# Edits to a minibinder against the flagellar protein FliJ

The target is the flagellar protein FliJ from Corallincola, and the binder is a small helical protein.

Target sequence (FliJ): MAKIEQLLLVAKLAEEEEQQAARLLKQAADRVMAEEQQETLLQQYRFDYLHQLRSRGNGGMGSAVYIQFQQFLERLDGVIVGQQQKISEARRAQIERKAQWDRSRQKRNAIDLLIEKSKAAKALKESRLEQKQADEFSSQQLVRRLMSARNS

Starting binder sequence, the first template: DDEEAKKALIDLGKDWKKAAKDASEKDIENILFNTRFAKKFAEILAGLNSDDPDMKKLYKIVNKQYDELEEEIEDKLKKKKKKEKKKKR

Here is the predicted structure of the unmutated complex.
């Protein structure tokens, strides 16, 4: 068994590593939420635009105005596709941070288990030593009694 | 491309300003509707580019240009309605 002091140092370093991985995972999760909120804004804007357009009766629009209108809609849809790509990228980064955190947590758990096994082995060894010392004391008391009975 | 999107919005605004010069009252109203939504769109794009100060600034400039265009088109619509009222008297 490795010395308990050495295992405690390794555990402290592993705990710090796991805490840093957790912070990075939270940052990645916050990024995903922010990017999803931006898509929600864009989709609401698109819905509002098209809804108000329908209420205005777009069939009365001149052909030049209609063409410019279609160009604007194409730009809006392009921005939405770009935002969806940003969300996909952020989700992939979050998955990678989750895997990093999982690995660091598994490492920390393995070290904690080794520490518990080392503590249990030390405690058992100390209990066996205490029992051995008590048995030796009782044997010495018996020898002393037997020697005293002889002199009488 | 963000530079192409900015240029397209500026060019679109110029096209709407030109179209409004001799447009009917209904066409001016439709151009005003589109101008107001393009102004909001430029504001959203500035917010989406908060990580890129140069692009954020450019979309804020586009937003201001659309605000000025909105005022011009509103004035033209008001004049058009006033002229139609006088012809009916």
């Amino acid at each position: 068994m490795a010395k308990i002091e050495q295992l405690l140092l390794v555990a402290k370093l592993a705990e710090e590593e796991e805490q840093q991985a957790a912070r990075l995972l939270k940052q990645a999760a916050d990024r995903v939420m922010a990017e999803e909120q931006q898509e929600t804004l864009l989709q609401q804007y698109r819905f509002d635009y098209l809804h108000q357009l329908r209420s205005r009766g777009n069939g009365g629009m001149g052909s030049a105005v209609y063409i410019q209108f279609q160009q604007f809609l194409e730009r809006l849809d392009g921005v939405i596709v770009g935002q969806q790509q940003k969300i996909s990228e952020a989700r992939r980064a979050q998955i990678e941070r989750k895997a990093q955190w999982d690995r660091s947590r598994q490492k920390r758990n393995a070290i904690d288990l080794l520490i518990e096994k080392s503590k249990a082995a030390k405690a058992l060894k100390e209990s066996r030593l205490e029992q051995k010392q008590a048995d030796e004391f009782s044997s010495q008391q018996l020898v002393r009694r037997l020697m005293s009975a002889r002199n009488s | 491309d963000d530079e192409e999107a900015k240029k397209a919005l500026i060019d679109l605004g110029k096209d709407w300003k030109k179209a409004a010069k001799d447009a009917s009252e209904k066409d001016i109203e439709n151009i005003l509707f589109n101008t107001r939504f393009a102004k909001k769109f430029a504001e959203i794009l500035a917010g989406l580019n908060s990580d890129d100060p140069d692009m954020k600034k450019l979309y804020k400039i586009v937003n201001k240009q659309y605000d000025e265009l909105e005022e011009e088109i509103e004035d033209k619509l008001k004049k058009k309605k006033k002229k139609e009222k006088k012809k009916k008297r």

Every structure and every binding effect described here is computed; none has been measured.

## F37V

F37 sits in the middle of the binder's helix 3. Its ring lies against the target's Y45, D48, Y49 and Q52, and its backbone hydrogen-bonds to Y45. The edit replaces the phenylalanine with valine, which is also hydrophobic but much smaller and has no ring.

The predicted affinity falls, and F37 stays in the template. The model finds no trustworthy placement for the valine design, so its contacts cannot be compared one by one. A likely reason is size: valine is too small to cover the surface that the phenylalanine ring covers.

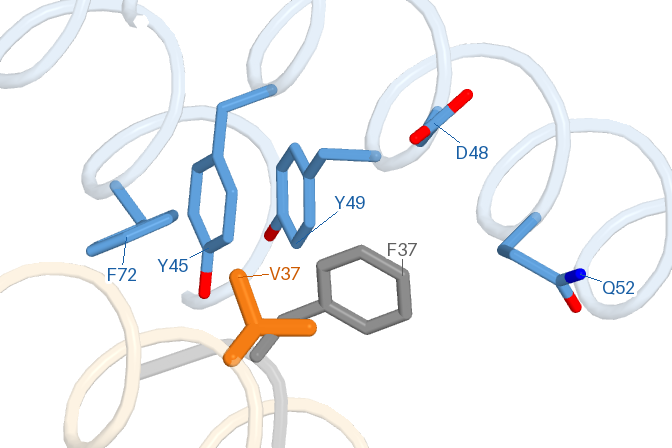
Close-up of F37V, with the old binder side chain in gray, the new one in orange and the target's Y45, D48, Y49, Q52 and F72 in blue. These views use one predicted model apiece and draw its polar contacts as dashes; the text follows the consensus of the predictions, so the two can differ.

## D27L

D27 lies near the start of the binder's helix 3, beside the target's glycine-rich loop. In this template it makes only a faint contact with the target's G60. The edit replaces its negative charge with the greasy side chain of leucine.

This design is predicted to impair binding, and the template keeps D27. Again the model settles on no reliable pose, so the contacts leave the result largely unexplained. One plausible inference is that leucine, which cannot hydrogen-bond through its side chain, is a poor match for a loop rich in exposed backbone.

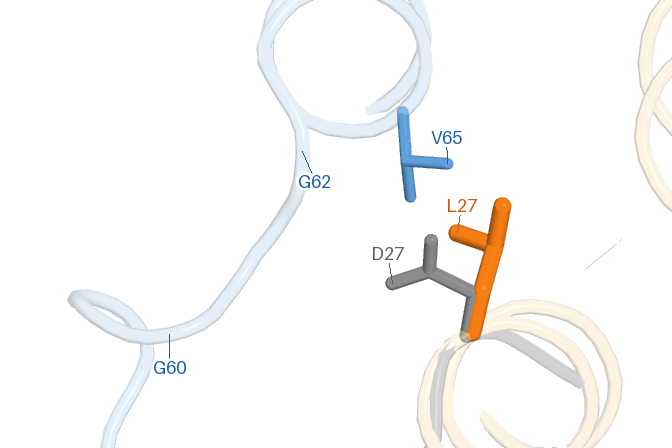
Close-up of D27L, laid onto the earlier design's pose, with the target's G60, G62 and V65.

## I44M

I44 is further along helix 3 of the binder, where it rests against the target's Y45. The edit exchanges isoleucine for methionine, trading a branched hydrophobic side chain for a longer, more flexible one.

The edit is computed to be favorable, and M44 is carried forward in the new template. The methionine keeps the contact with Y45 and adds one with the target's L41. Elsewhere, the binder's L12 now meets Q71 and its A38 meets F72. The added reach of the unbranched side chain probably helps it cover more of the hydrophobic surface around Y45.

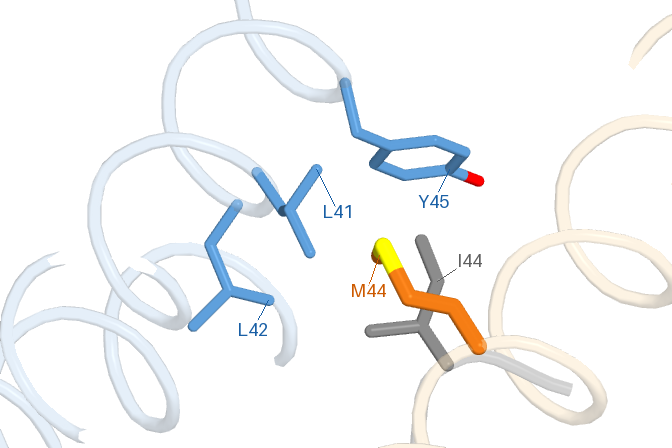
Close-up of I44M, with the target's L41, L42 and Y45.

## W16T/F33D

This design changes two aromatic residues of the binder at once. W16, in helix 2, lies over the target's Q68 and F72 and becomes the small, polar threonine. F33, in helix 3, sits among Y49, Q52, L53 and R56 of the target and becomes the negatively charged aspartate.

The predicted affinity drops sharply, and both aromatic residues stay in the template. No dependable pose emerges for the doubly edited design. The loss of two large hydrophobic surfaces in one step is the likely cause, although an aspartate might have been expected to attract the target's R56. Because the edits come together, the damage cannot be divided between them.

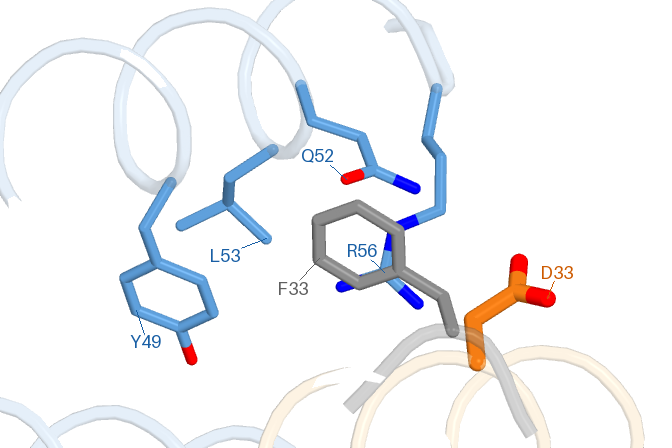
Close-up of F33D, with the target's Y49, Q52, L53 and R56.

## N34L

N34 occupies a central place in helix 3 of the binder. Its polar side chain hydrogen-bonds to the target's Y49 and also touches Y49 and F69. The edit puts leucine there, giving up the hydrogen bond for a purely hydrophobic side chain of similar size.

The modelled interaction becomes much stronger, and L34 joins M44 in the template. The leucine still lies against Y49 and F69, and now reaches Q68 and F72 as well. There are costs nearby: the backbone hydrogen bond from the binder's E29 to R56 disappears, as do the contacts of F33 with L53 and of F37 with Q52. In return, N30 now touches R56 and F33 touches F69. The inference is that a hydrophobic side chain suits a site lined with aromatic rings better than a polar one, even at the price of a hydrogen bond.

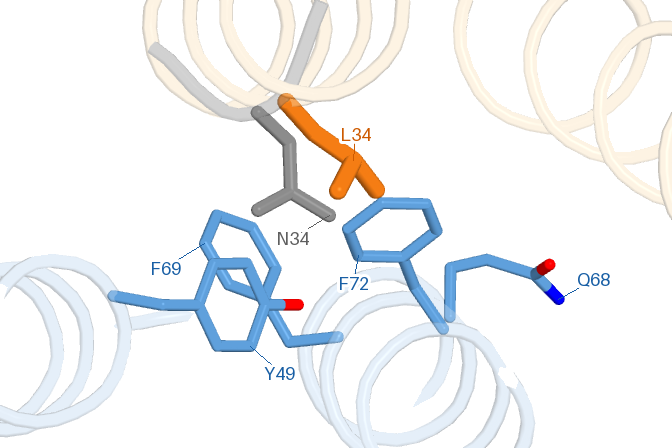
Close-up of N34L, with the target's Y49, Q68, F69 and F72.

## F37L/N49I

Two positions in helix 3 of the binder change here. F37 holds its place against Y45, D48 and Y49, with its backbone hydrogen-bonded to Y45, and becomes leucine. N49, toward the far end of the helix, hydrogen-bonds to the target's K86 and becomes isoleucine.

Together the edits are expected to reduce affinity strongly, so neither enters the template. L37 keeps only its contact with Y49, and the backbone hydrogen bond to Y45 is gone. I49 has no hydrogen bond to K86 and only grazes K86 and Q38. M44 gains a contact with L42, while F33 loses F69. Leucine is hydrophobic but lacks the broad ring of phenylalanine, which may explain part of the loss, in keeping with the earlier F37V result. The share due to N49I remains unknown.

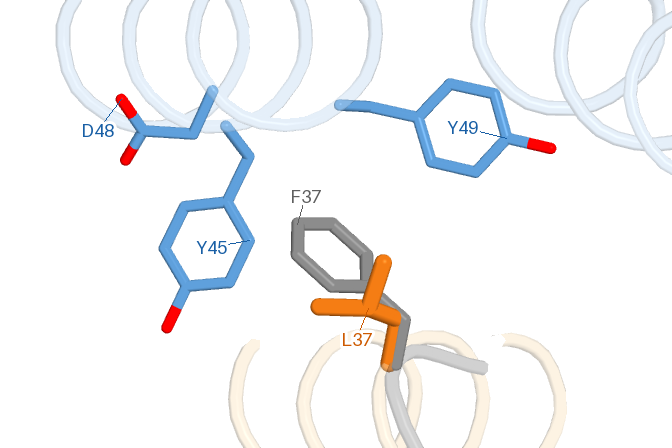
Close-up of F37L, with the target's Y45, D48 and Y49.

## D27N/L48Q

In the current template, D27 of the binder hydrogen-bonds through its side chain to the backbone of the target's G62 and also touches V65. The first edit makes it asparagine, which is similar in shape but uncharged. The second replaces L48, late in helix 3, with the polar glutamine. L48 rests on the target's Q38 and its backbone hydrogen-bonds to the same residue.

The pair is computed to be strongly unfavorable, and the template does not change. N27 still meets V65 but no longer hydrogen-bonds to G62. Q48 stays in contact with Q38 and hydrogen-bonds to it, though the original backbone hydrogen bond is lost. Contacts also vanish between L9 and R75, K26 and G59, and N30 and R56. Losing the charge at 27 and the hydrophobic side chain at 48 could each contribute, and this design cannot separate them.

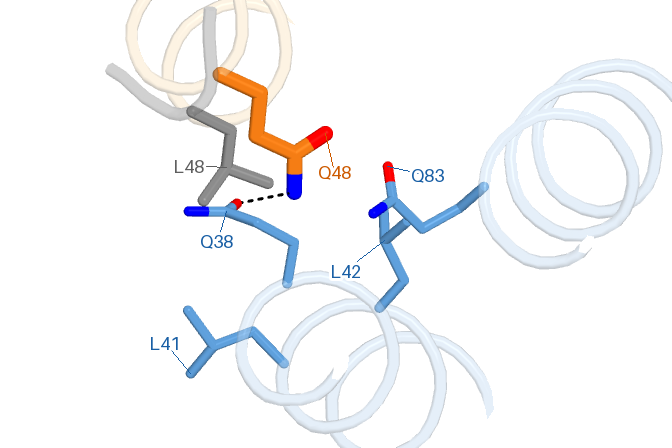
Close-up of L48Q, with the target's Q38, L41, L42 and Q83.

## D15N

D15, in helix 2 of the binder, lies at the margin of the interface, with only slight contact with the target's Q68 and Q71. The edit to asparagine removes its negative charge while keeping nearly the same size and shape.

The predicted affinity is essentially unchanged, and D15 remains in the template. N15 grazes the same two glutamines. Since these target residues are uncharged, the charge at position 15 probably has little to act on.

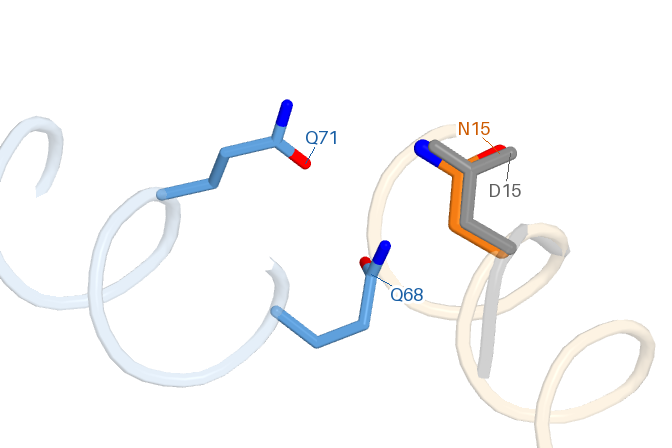
Close-up of D15N, with the target's Q68 and Q71.

## L9A/K26Q

L9, in helix 2 of the binder, lies against the target's R75 and is cut back to alanine. K26, at the start of helix 3, touches G59 and hydrogen-bonds through its side chain to that residue's backbone. It becomes glutamine, which is polar but uncharged.

This design is predicted to bind about as well as the template, which stays as it is. A9 has no lasting contact with the target. Q26 no longer lies against G59 but keeps the hydrogen bond to its backbone, which may be part of why the change is tolerated. Contacts between L12 and F72 and between L45 and V79 also disappear. The contacts alone would suggest a loss, so they do not fully explain the level result.

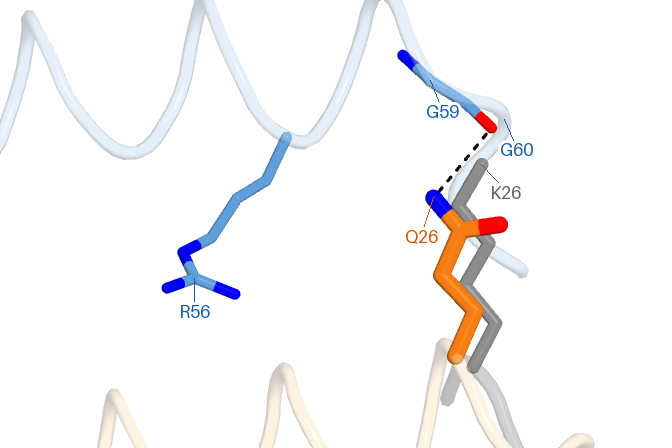
Close-up of K26Q, with the target's R56, G59 and G60.

## L12F

L12 is in helix 2 of the binder, where it lies against the target's F72 and R75. The edit introduces phenylalanine, a larger side chain that might be expected to stack on F72.

The modelled interaction is much weaker, and L12 is retained. F12 still touches F72 but loses R75, while M44 gains a contact with L42. The likely reason is bulk: the ring seems too large for the space that leucine fills.

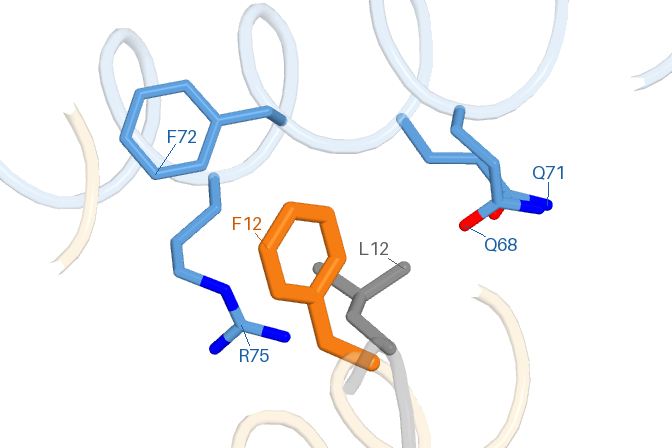
Close-up of L12F, with the target's Q68, Q71, F72 and R75.

## F41L

F41, in helix 3 of the binder, reaches the target's Y45, F72, L76 and V79. The edit to leucine keeps the side chain hydrophobic but removes the ring.

No real change in affinity is predicted, and the template keeps F41. L41 holds on to Y45, F72 and L76 and gives up only V79, while M44 picks up L42. Leucine is probably still large and greasy enough to cover most of this patch.

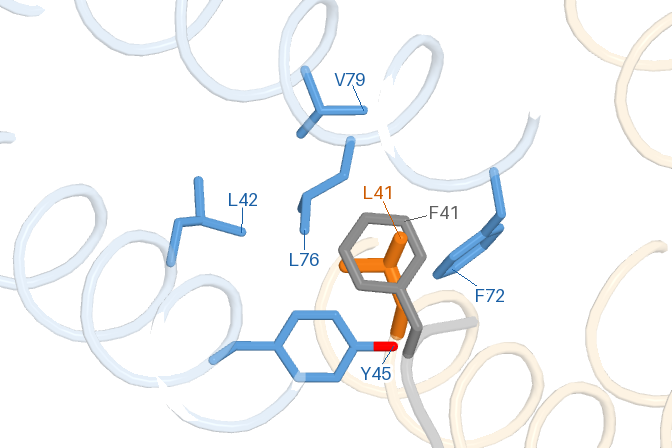
Close-up of F41L, with the target's L42, Y45, F72, L76 and V79.

## A8S/L48F

A8 lies in the loop just before helix 2 of the binder and only brushes the target's R75. It becomes serine, a small polar residue. In the same design L48, which rests on Q38 with its backbone hydrogen-bonded there, becomes the larger, aromatic phenylalanine.

The pair is predicted to improve binding, and S8 and F48 both enter the template alongside M44 and L34. F48 keeps the contact and the backbone hydrogen bond to Q38 and extends to the target's L41 and L42. S8 makes no steady contact. L9 now meets F72 and M44 meets L41, while L45 loses V79. The larger hydrophobic surface of F48 is the more plausible source of the gain, but the two edits are never tested apart.

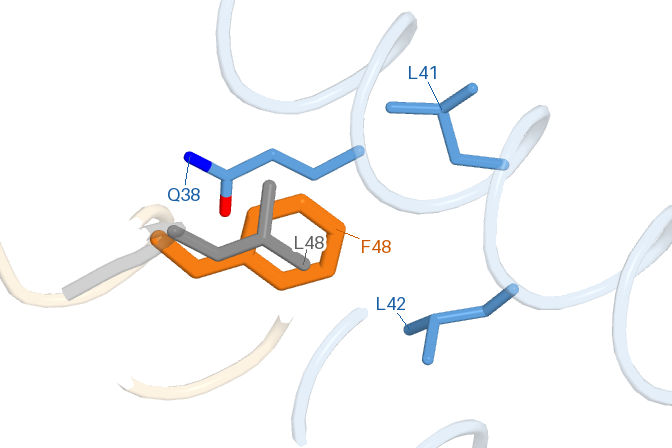
Close-up of L48F, with the target's Q38, L41 and L42.

## F41L/D75A

The leucine edit at position 41 returns on the new template, where F41 still touches Y45, F72, L76 and V79. It is joined by D75A, which removes a charge from helix 4 of the binder at a position with no steady contact with the target.

Predicted affinity holds level, and neither edit is adopted. L41 again loses V79 and keeps its other partners, and A75 is as detached from the target as D75 was. K40 gains Y45 and L45 regains V79, while L9 loses F72 and L12 loses Q71. The small net effect fits a hydrophobic swap at 41 and a change at 75 that lies away from the interface.

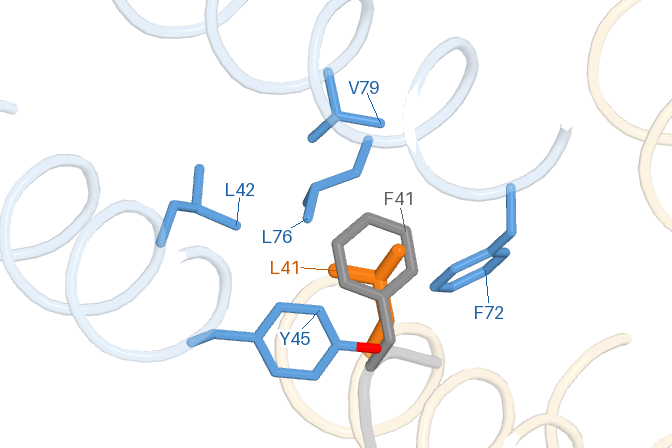
Close-up of F41L, with the target's L42, Y45, F72, L76 and V79.

## K26D/F48I

K26 of the binder touches the target's G59 and hydrogen-bonds to its backbone. The edit to aspartate reverses its charge and shortens the side chain. F48, which lies over Q38, L41 and L42 with its backbone hydrogen-bonded to Q38, becomes isoleucine.

The combination is expected to reduce affinity, so K26 and F48 stay. D26 has no steady contact with the target. I48 still meets Q38 and L42 but loses L41 and the backbone hydrogen bond. Both the shorter side chain at 26 and the smaller one at 48 could plausibly weaken the interface, and their shares cannot be told apart.

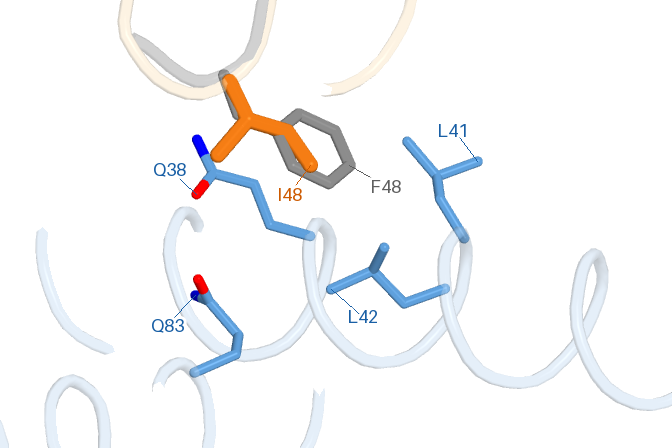
Close-up of F48I, with the target's Q38, L41, L42 and Q83.

## L12F, on the current template

The phenylalanine edit at position 12 is tried again in a changed setting. L12 now lies against the target's Q71, F72 and R75.

Binding is again predicted to suffer, and L12 remains. F12 makes only slight contact with Q68 and R75, and the binder's L9 loses F72. As before, the inference is that the ring is too bulky for this place in helix 2.

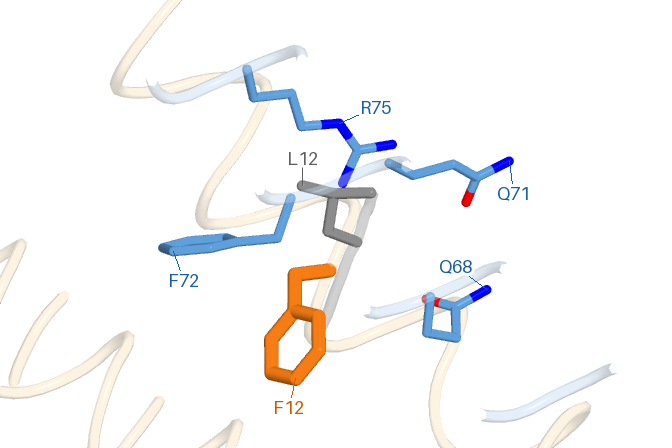
Close-up of L12F on the later template, with the target's Q68, Q71, F72 and R75.

## E29P

E29 is in the first part of helix 3 of the binder and has only a faint contact with the target's R56. The edit to proline removes its negative charge and places a rigid, ring-closed residue within the helix.

The edit is computed to be unfavorable, and E29 is kept. P29 touches R56 no more than E29 did, so the direct contact explains little. The losses lie elsewhere: L9 from F72, L12 from Q71, and the hydrogen bond from K26 to the backbone of G59. Proline generally disrupts helices, and a disturbed helix 3 is the likely cause.

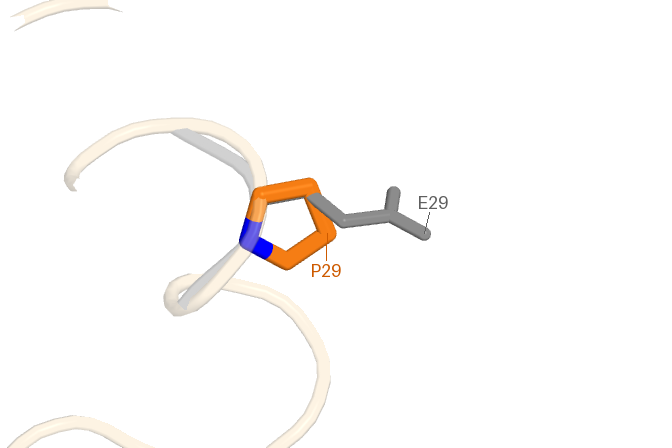
Close-up of E29P, where no target residue is close enough to be drawn.

## W16Y

W16, in helix 2 of the binder, lies over the target's Q68 and F72. The edit to tyrosine keeps an aromatic ring but makes it smaller and adds a hydroxyl group.

The predicted affinity barely moves, and W16 stays. Y16 keeps Q68 and loses F72. The remaining aromatic surface is probably enough at this position.

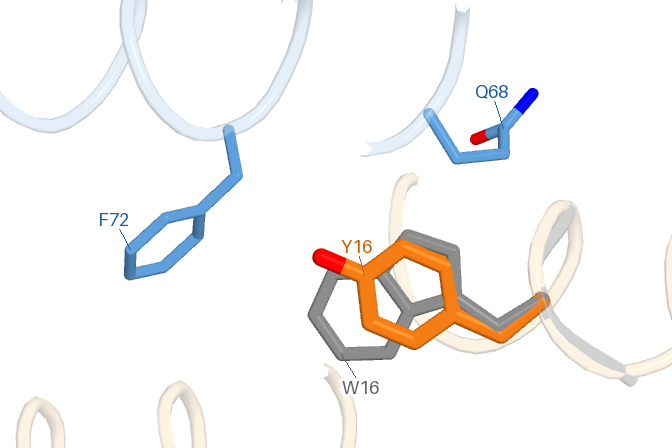
Close-up of W16Y, with the target's Q68 and F72.

## F41L, as a single edit on the current template

Here the leucine edit at position 41 stands alone, without D75A. F41 again starts from contacts with the target's Y45, F72, L76 and V79.

The design is computed to be on a par with the template, which keeps F41. L41 gives up V79 and retains the rest, and K40 gains a contact with Y45. The result supports the earlier inference that either hydrophobic side chain can serve here.

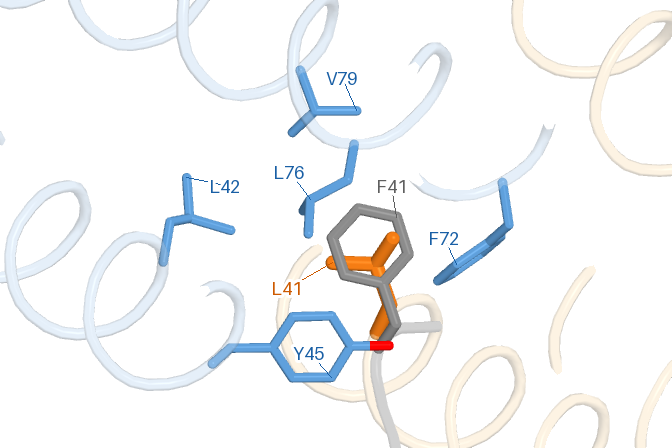
Close-up of F41L on the later template, with the target's L42, Y45, F72, L76 and V79.

## The best design

The best design is the template that carries I44M, N34L and A8S/L48F. Its predicted affinity is far higher than that of the starting binder.

Final binder sequence: DDEEAKKSLIDLGKDWKKAAKDASEKDIENILFLTRFAKKFAEMLAGFNSDDPDMKKLYKIVNKQYDELEEEIEDKLKKKKKKEKKKKR

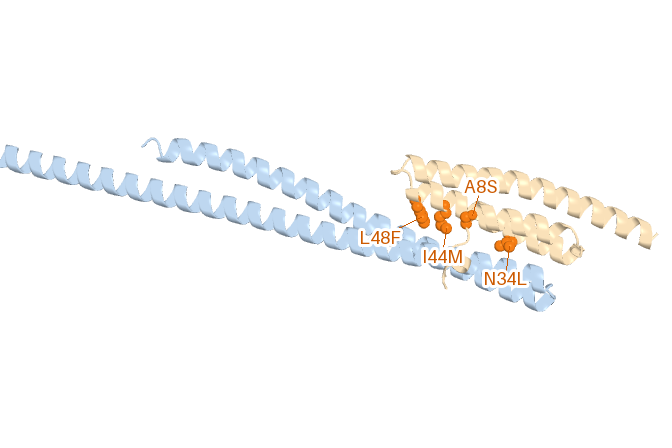
The whole final complex, with the target in pale blue, the binder in pale orange and the side chains that differ from the start as orange spheres.

## What this target wants from a binder

The predictions favor a binder whose helix 3 presents a continuous hydrophobic face to FliJ. Position 34 is the clearest case: leucine among Y49, Q68, F69 and F72 is predicted to do far better than asparagine. Position 44 favors a long, flexible methionine over isoleucine, near L41 and Y45. Position 37 favors phenylalanine: valine alone is predicted to be worse, and leucine appears in a much weaker pair. Position 41 needs a hydrophobic side chain but accepts leucine or phenylalanine. At 48, phenylalanine over Q38, L41 and L42 looks best, though every test there came with a second edit.

Helix 2 supplies the other side of the contact. Position 12 favors leucine, and phenylalanine is predicted to weaken binding on both templates tried. Position 16 tolerates tyrosine in place of tryptophan, while threonine appears only in a much weaker pair, so keeping an aromatic residue is the safer choice.

Around the target's glycine-rich loop, polar side chains matter more. Aspartate at 27 is favored over leucine, and probably over asparagine. At 26, a side chain that can hydrogen-bond to the backbone of G59 seems useful: glutamine keeps that bond in a pair that holds level, whereas aspartate loses it in a weaker one.

The predictions advise against proline at 29, extra bulk at 12 and smaller side chains at 37. They also discourage putting a charge at 33, with the reservation that F33D was tested only together with W16T. Edits at the margin, such as D15N, offer little to gain.